# A nanobody against the mini-circle protein, replacement by replacement

The starting design is a 113-residue nanobody (VHH) that sits against a mostly helical surface of the mini-circle protein from the Terrabacteria group. Every structure and binding change described here is a computational prediction, not an observation.

Target sequence: MAATLADLGDDLANRRPDLPGANSAYVIVTHCLGVMEFWGGHVIADRAITRDRDAEFVAHGPVADLISRVRVQRTRLDADLASYDGAAPPRGSLDGRRREGDEEFTRTQGGVLMHIYEELAQHRGHLDLTADLVRKEHP

Starting design: QVQLQESGGGLVQAGGSLRLSCAASGNISSILVIGWYRQAPGKEREFVAAIFRNGVTLYADSVKGRFTISRDNAKNTVYLQMNSLKPEDTAVYYCASDLRGYWGQGTQVTVSS

Predicted complex (target, then binder):
Amino acid sequence: MAATLADLGDDLANRRPDLPGANSAYVIVTHCLGVMEFWGGHVIADRAITRDRDAEFVAHGPVADLISRVRVQRTRLDADLASYDGAAPPRGSLDGRRREGDEEFTRTQGGVLMHIYEELAQHRGHLDLTADLVRKEHP
Amino acid sequence: QVQLQESGGGLVQAGGSLRLSCAASGNISSILVIGWYRQAPGKEREFVAAIFRNGVTLYADSVKGRFTISRDNAKNTVYLQMNSLKPEDTAVYYCASDLRGYWGQGTQVTVSS
């Protein structure tokens, strides 16, 4: 994530590809941080968090700031997983926030961590494609 | 940019063991997570196991209890110890950094009955 942002620079990282509904690289990485903060911080570790998911999808700014946030979030995930027990229930409550289809993976911390992994892998693919598109559109 | 090289595949009888290696060209402690994937002929690539830099591991249900992922930071290598191998474990095995990777050539594992 950080290397791709650094290569794009401030201008390209904040550009949306010329496709309907496409997100910028900046938005995609910001959303990945939100995924780790909510599922890792709140749900696995029961850490007090603040997350505005809607704000992630309009995020923009300097790449250096976002790279710094990526490094901080990786360190937070290390700490959030320090007491990880894959067979144990999540420590943070999901009452009133569970969406249809979430029941299976949210029974255990292992299911939640697998969800984090899958989300990050999917968005890494989106990030790489997005970077290629904006580079070609703005040589 | 860290590059990964798979090795350790081979032919083994059902019930046997193999250890796969994923050697990195750079410092693996800078990588958030390293994963193993496999692809059998005519099937989609599937997740096998992953190890986070803090040592936490994930496994696909089909390999839980039989496979163990580990890392050796001094050797810049991640290992997949595969025990109690079954014919359905036959595949090309790939390692990847940062949740997606270079899909190199992989290493062939063939389990005969």

Numbering runs sequentially along each chain, not by an antibody scheme, and residues belong to the binder unless marked as the target's.

Target Tyr117 is surrounded by Val33 of CDR1, Ala50 and Leu58 of CDR2, Leu99 of CDR3, and framework residues Phe47 and Tyr37, the last of which hydrogen-bonds to it. Leu32 and Phe52 rest on target Leu77, and Arg53 forms a salt bridge with target Asp78. Each candidate is built on the best design so far, the incumbent, and compared with it.

## The CDR loops on the target's helices

Is there any binding benefit from p.Asn54Gln with p.Leu99Phe?

Prediction: Yes, a large computed benefit, and this candidate becomes the incumbent. Asn54 hydrogen-bonds to the backbone of target Asp78. The longer Gln54 gives up that bond but touches both Asp78 and Leu81 of the target, and Phe52 also gains target Leu81. Phe99 keeps leucine's contacts with target Tyr117, Leu120 and Ala121 and adds target Arg124. Broader packing may explain the gain, though neither replacement can be credited alone.

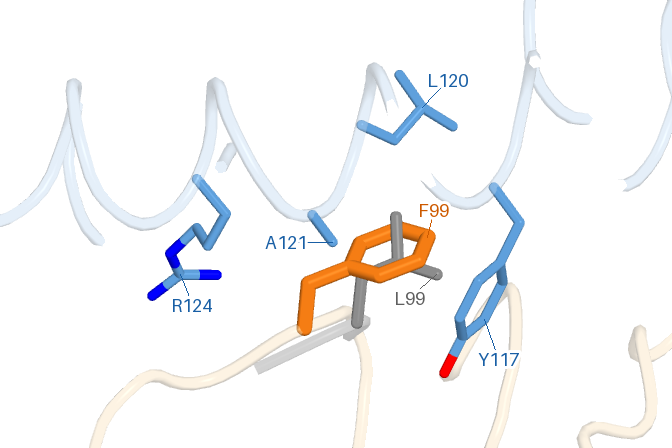
The p.Leu99Phe site, with the old side chain gray, the new one orange, and target Tyr117, Leu120, Ala121 and Arg124 blue. These views use one predicted model apiece and draw its polar contacts as dashes; the text follows the consensus of the predictions, so the two can differ.

I'm curious: do p.Phe52Leu and p.Phe99Tyr leave the target bound more firmly than the incumbent does?

Prediction: No, far less firmly in the model. In the incumbent, Phe52 lies against target Leu77, Leu81, Leu113 and Tyr117. The candidate cannot be placed reliably, so its contacts are unknown. Losing the ring at 52 or adding a hydroxyl at 99 could be responsible.

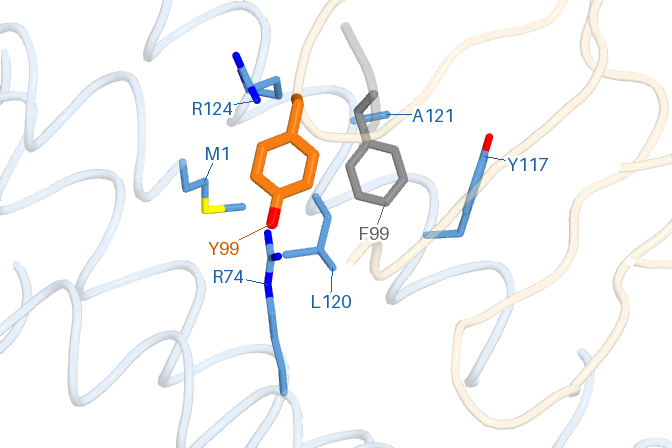
The p.Phe99Tyr replacement laid onto the earlier pose, near target Tyr117, Leu120, Ala121 and Arg124.

Would p.Leu32Phe be considered an affinity-maturing change?

Prediction: Yes, it matures predicted affinity and is carried forward. Like the leucine, Phe32 rests on target Arg74 and Leu77, while Phe52 loses touch with target Leu77 and Leu81. The larger ring may fill the space better, but the contacts alone do not explain the gain.

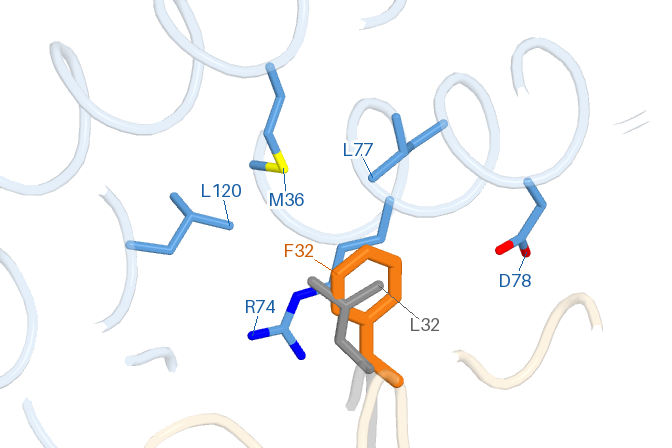
The p.Leu32Phe site among target Met36, Arg74, Leu77, Asp78 and Leu120.

Say we engineer p.Phe52Ile and p.Phe99Glu into the binder. Gain, loss, or no real change in binding?

Prediction: A large computed loss, with no dependable binding position. Phe52's ring against target Leu113 and Tyr117 gives way to a smaller, branched side chain. Glutamate brings a charge to where Phe99 meets target Leu120 and Ala121, which may be costly even with target Arg124 nearby. The two effects cannot be separated.

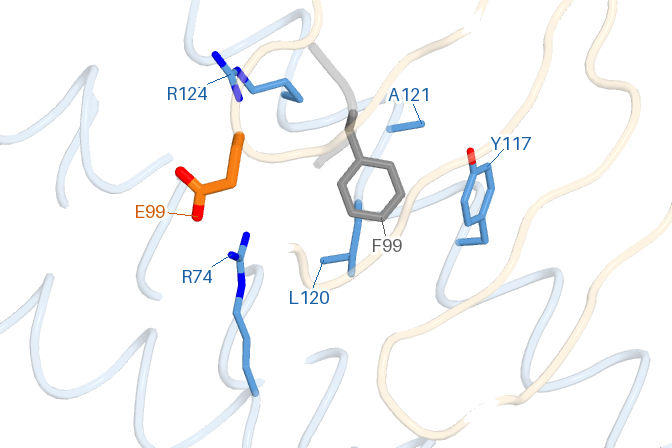
The p.Phe99Glu replacement laid onto the earlier pose, near target Arg74, Tyr117, Leu120 and Arg124.

Could you let me know whether p.Arg53Ile, p.Gln54Ser, p.Val56Phe and p.Phe99Met together are likely to hurt the interaction?

Prediction: Yes, they are expected to hurt it badly, and the model settles on no clear complex. Isoleucine cannot keep Arg53's salt bridge to target Asp78, and serine has less reach than Gln54. Phenylalanine may crowd Val56's place beside target Leu81 and Tyr84, while position 99 loses its ring. Any of these could contribute.

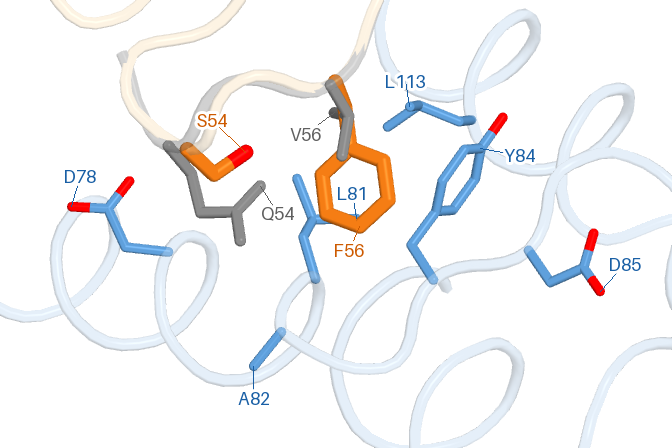
The p.Val56Phe and p.Gln54Ser replacements laid onto the earlier pose, near target Asp78, Leu81, Tyr84 and Leu113.

## Around target Tyr117

Which label fits p.Val33Ile: beneficial, detrimental, or neutral?

Prediction: About neutral, so the incumbent stays. Both side chains touch target Tyr117. Elsewhere, Phe32 gains target Met36 and Phe52 regains target Leu77 and Leu81, but Arg53 stops packing against target Asp78 and Asp98 loses a salt bridge to target Arg74. These shifts may cancel out.

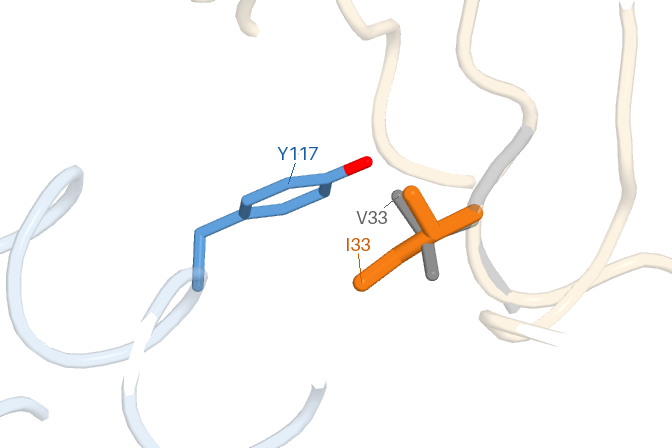
The p.Val33Ile site beside target Tyr117.

Is there any binding benefit from combining p.Val33Ile, p.Gly35Ser, p.Phe99Leu and p.Arg100Glu?

Prediction: Yes, a modelled benefit, and all four enter the incumbent. Gly35 only grazes target Tyr117, whereas Ser35 hydrogen-bonds to it. Arg100 brushes the like-charged target Arg124, whereas Glu100 forms a salt bridge with target Arg74, which Asp98 releases. The restored Leu99 packs less widely than phenylalanine, against target Leu120, but its backbone hydrogen-bonds to target Arg124 and to the backbone of target Met1.

The other shifts seen with p.Val33Ile alone recur, and Phe52 leaves target Tyr117. Since that replacement is neutral by itself, the new polar pairings are a plausible source of the gain, though none is tested separately.

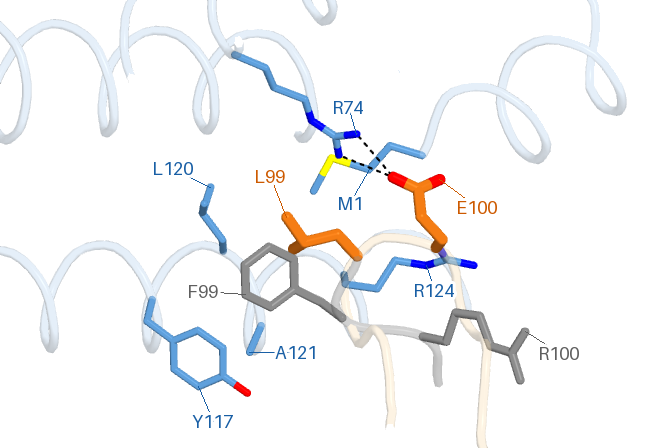
The p.Phe99Leu and p.Arg100Glu sites with target Met1, Arg74, Tyr117, Leu120 and Arg124.

## CDR2 and its neighbours

I'd appreciate your insight: do p.Phe32Asp and p.Phe52Tyr leave the target more firmly bound?

Prediction: No, the computed hold is far weaker, and no trustworthy arrangement emerges. Phe32 covers target Met36, Arg74 and Leu77, and Phe52 covers target Leu77, Leu81 and Leu113. Both replacements bring polar groups to largely nonpolar surfaces, where shedding water may go unrewarded.

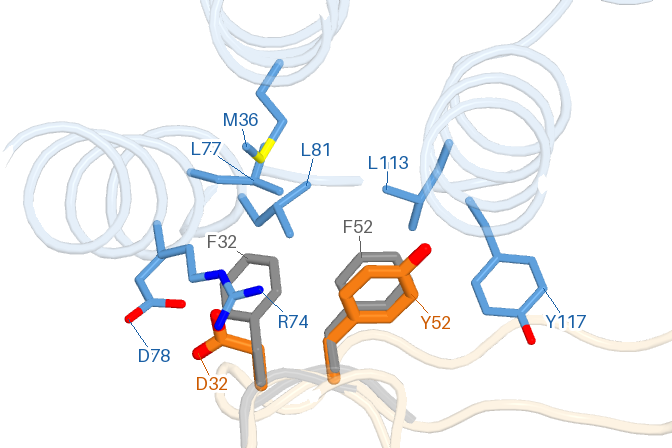
The p.Phe52Tyr and p.Phe32Asp replacements laid onto the earlier pose, near target Met36, Arg74, Leu77, Leu81 and Leu113.

Would p.Phe52Gly count as an affinity-maturing change?

Prediction: No, it sharply erodes predicted affinity and leaves the binder's position uncertain. Glycine removes the whole side chain from the three target leucines and makes the loop more flexible. As the only replacement here, it shows that the modelled interface depends on Phe52.

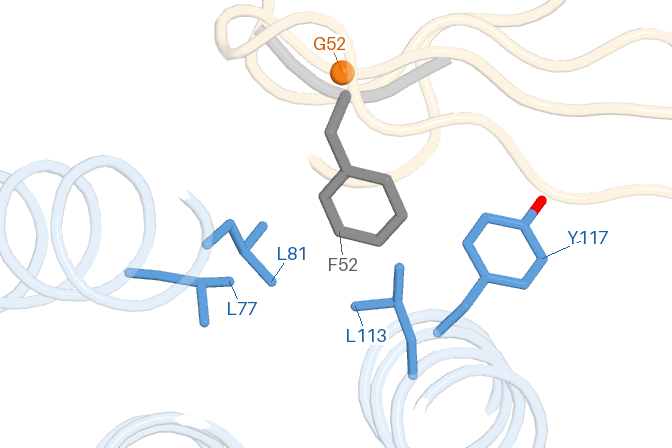
The p.Phe52Gly replacement laid onto the earlier pose, near target Leu77, Leu81, Leu113 and Tyr117.

Say we put p.Leu58Lys into the binder. Gain, loss, or no real change?

Prediction: Loss, and a large one, with no convincing docking in the model. Leu58 nestles against target Leu113, Met114 and Tyr117. Lysine would probably bury a positive charge there, with no acidic partner among those residues.

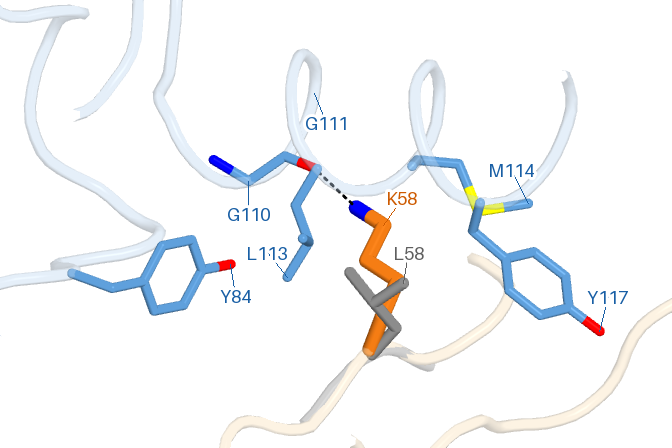
The p.Leu58Lys site with target Tyr84, Gly110, Leu113, Met114 and Tyr117.

If it isn't too much trouble, could you say whether p.Ser35Gly with p.Phe52Leu is likely to hurt the interaction?

Prediction: Yes, severe harm is expected, and the candidate's contacts cannot be assigned. Glycine lacks the hydroxyl that bonds to target Tyr117, and leucine offers the target's leucines less surface than Phe52. Earlier incumbents dock with Gly35, so suspicion falls more on Leu52, without proof.

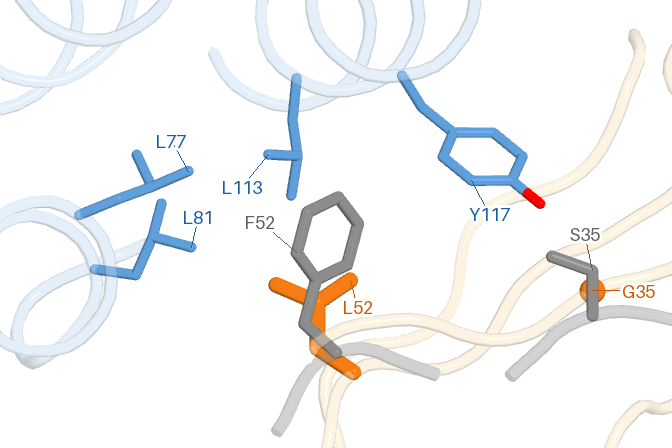
The p.Phe52Leu and p.Ser35Gly sites with target Leu77, Leu81, Leu113 and Tyr117.

Which label fits p.Val56Met with p.Gly101Tyr: beneficial, detrimental, or neutral?

Prediction: Detrimental in the model. Met56 keeps valine's contacts with target Leu81, Tyr84 and Leu113. Gly101 skims target Arg124, while Tyr101 finds no lasting partner. Phe52 trades target Leu77 and Leu81 for target Tyr117, and Gln54 loses target Leu81. Those losses may outweigh the return of Arg53's packing on target Asp78 and Asp98's salt bridge to target Arg74.

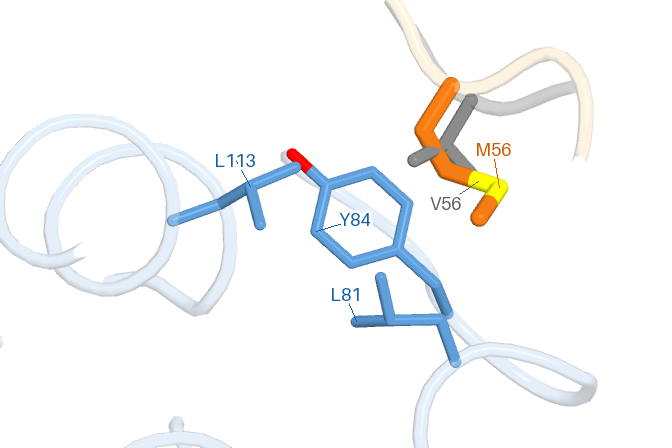
The p.Val56Met site with target Leu81, Tyr84 and Leu113.

Any binding benefit from p.Tyr59Ser?

Prediction: No real benefit or harm is computed, so Tyr59 stays. Either side chain makes only glancing contact with target Met114, which suggests that this position contributes little to the interface.

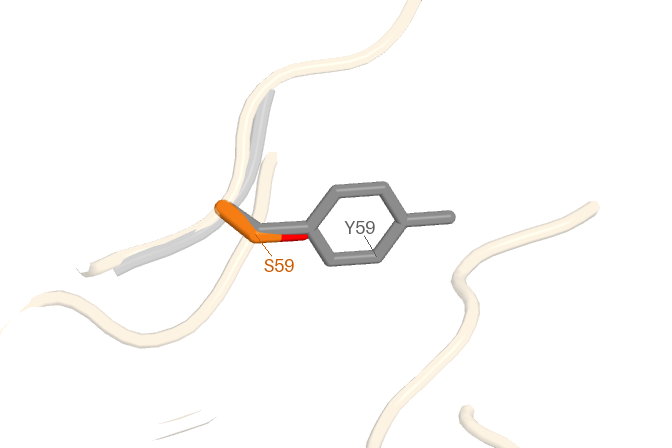
The p.Tyr59Ser site, with no target residue close enough to be drawn.

## CDR2 and CDR3 along the Tyr117 helix of the target

I'm curious: do p.Phe52His, p.Gln54Ala, p.Leu58Val and p.Leu99Trp give a firmer hold on the target?

Prediction: No, a far looser modelled hold, without a well-defined complex. Histidine is more polar than Phe52, alanine shortens Gln54's reach toward target Asp78 and Leu81, and valine trims Leu58. Tryptophan adds considerable bulk near target Leu120. The blame cannot be divided among them.

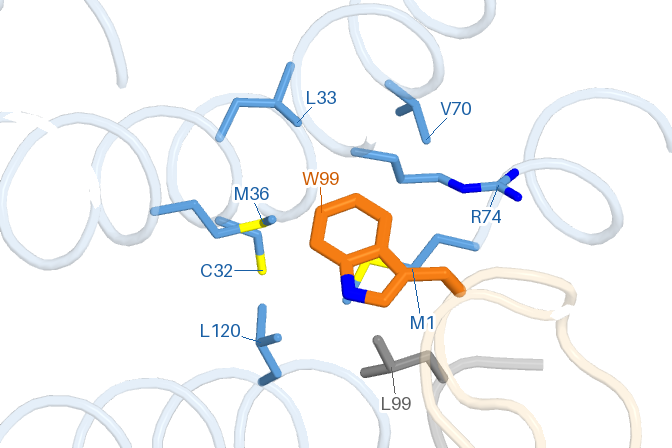
The p.Leu99Trp site with target Met1, Met36, Arg74 and Leu120.

Would p.Leu58Asp be considered affinity-maturing?

Prediction: No, it greatly erodes computed affinity, and the binder finds no reliable placement. Short, charged aspartate is a poor match for leucine's partners, target Leu113, Met114 and Tyr117. With lysine also faring badly, this site appears to need nonpolar packing and to reject either charge.

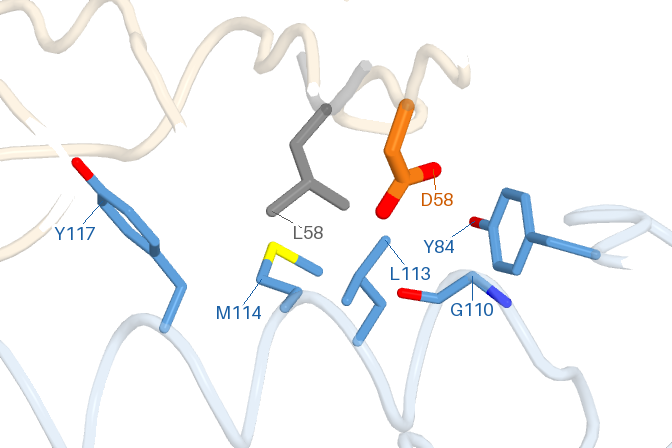
The p.Leu58Asp site with target Tyr84, Gly110, Leu113, Met114 and Tyr117.

Say we engineer p.Leu99Ile into the binder. Gain, loss, or no real change?

Prediction: No real change in modelled binding, so Leu99 stays. Isoleucine keeps the contact with target Leu120 and the backbone hydrogen bond to target Arg124. It loses the bond to target Met1 and picks up target Ala121, apparently an even trade.

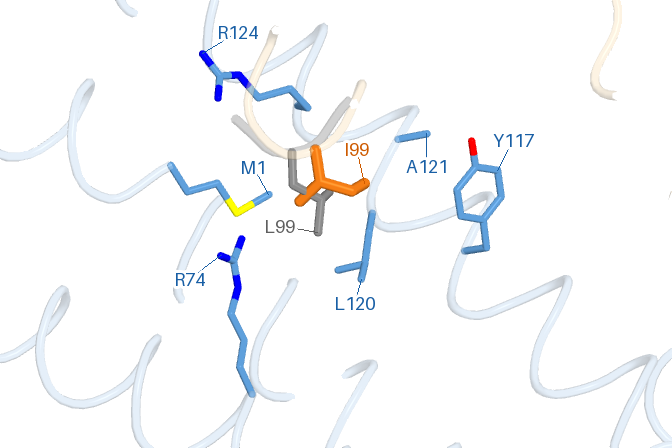
The p.Leu99Ile site with target Met1, Tyr117, Leu120, Ala121 and Arg124.

## The whole interface

The best design carries p.Leu32Phe, p.Val33Ile, p.Gly35Ser, p.Asn54Gln and p.Arg100Glu, with position 99 back at its original leucine. It is predicted to bind far better than the start, and its interface is modelled with confidence.

Final design: QVQLQESGGGLVQAGGSLRLSCAASGNISSIFIISWYRQAPGKEREFVAAIFRQGVTLYADSVKGRFTISRDNAKNTVYLQMNSLKPEDTAVYYCASDLEGYWGQGTQVTVSS

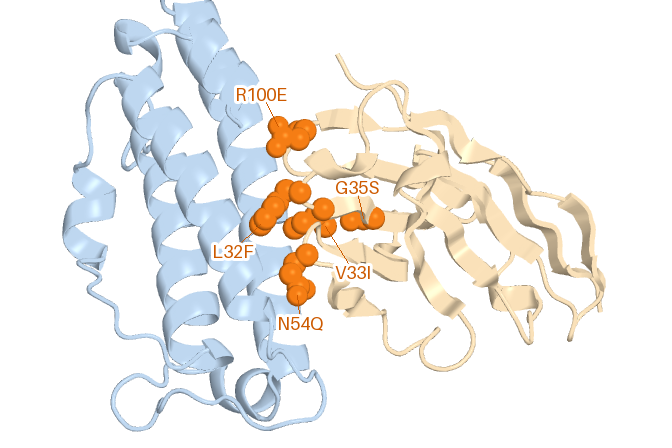
The whole final complex, with the target pale blue, the binder pale orange, and side chains that differ from the start as orange spheres.

The predictions favor a hydrophobic core, with Phe52 on target Leu77, Leu81 and Leu113, and Leu58 on target Leu113, Met114 and Tyr117. Phe47 and Val56 extend this packing, and phenylalanine outperforms leucine at 32. Around target Tyr117, the favored design places a branched nonpolar side chain at 33 and hydrogen-bonding partners at Ser35, Tyr37 and Asp98. It also sets Gln54 against target Asp78 and Leu81, and pairs opposite charges: Arg53 with target Asp78, and Glu100 with target Arg74.

The model allows some latitude, accepting valine or isoleucine at 33, tyrosine or serine at 59, and leucine or isoleucine at 99, where phenylalanine also appears in an improved candidate. It argues most clearly against a charge at 58 and against removing the side chain at 52. Every candidate that replaces Phe52 fares far worse, and although only glycine is tested alone, the predictions favor keeping that phenylalanine.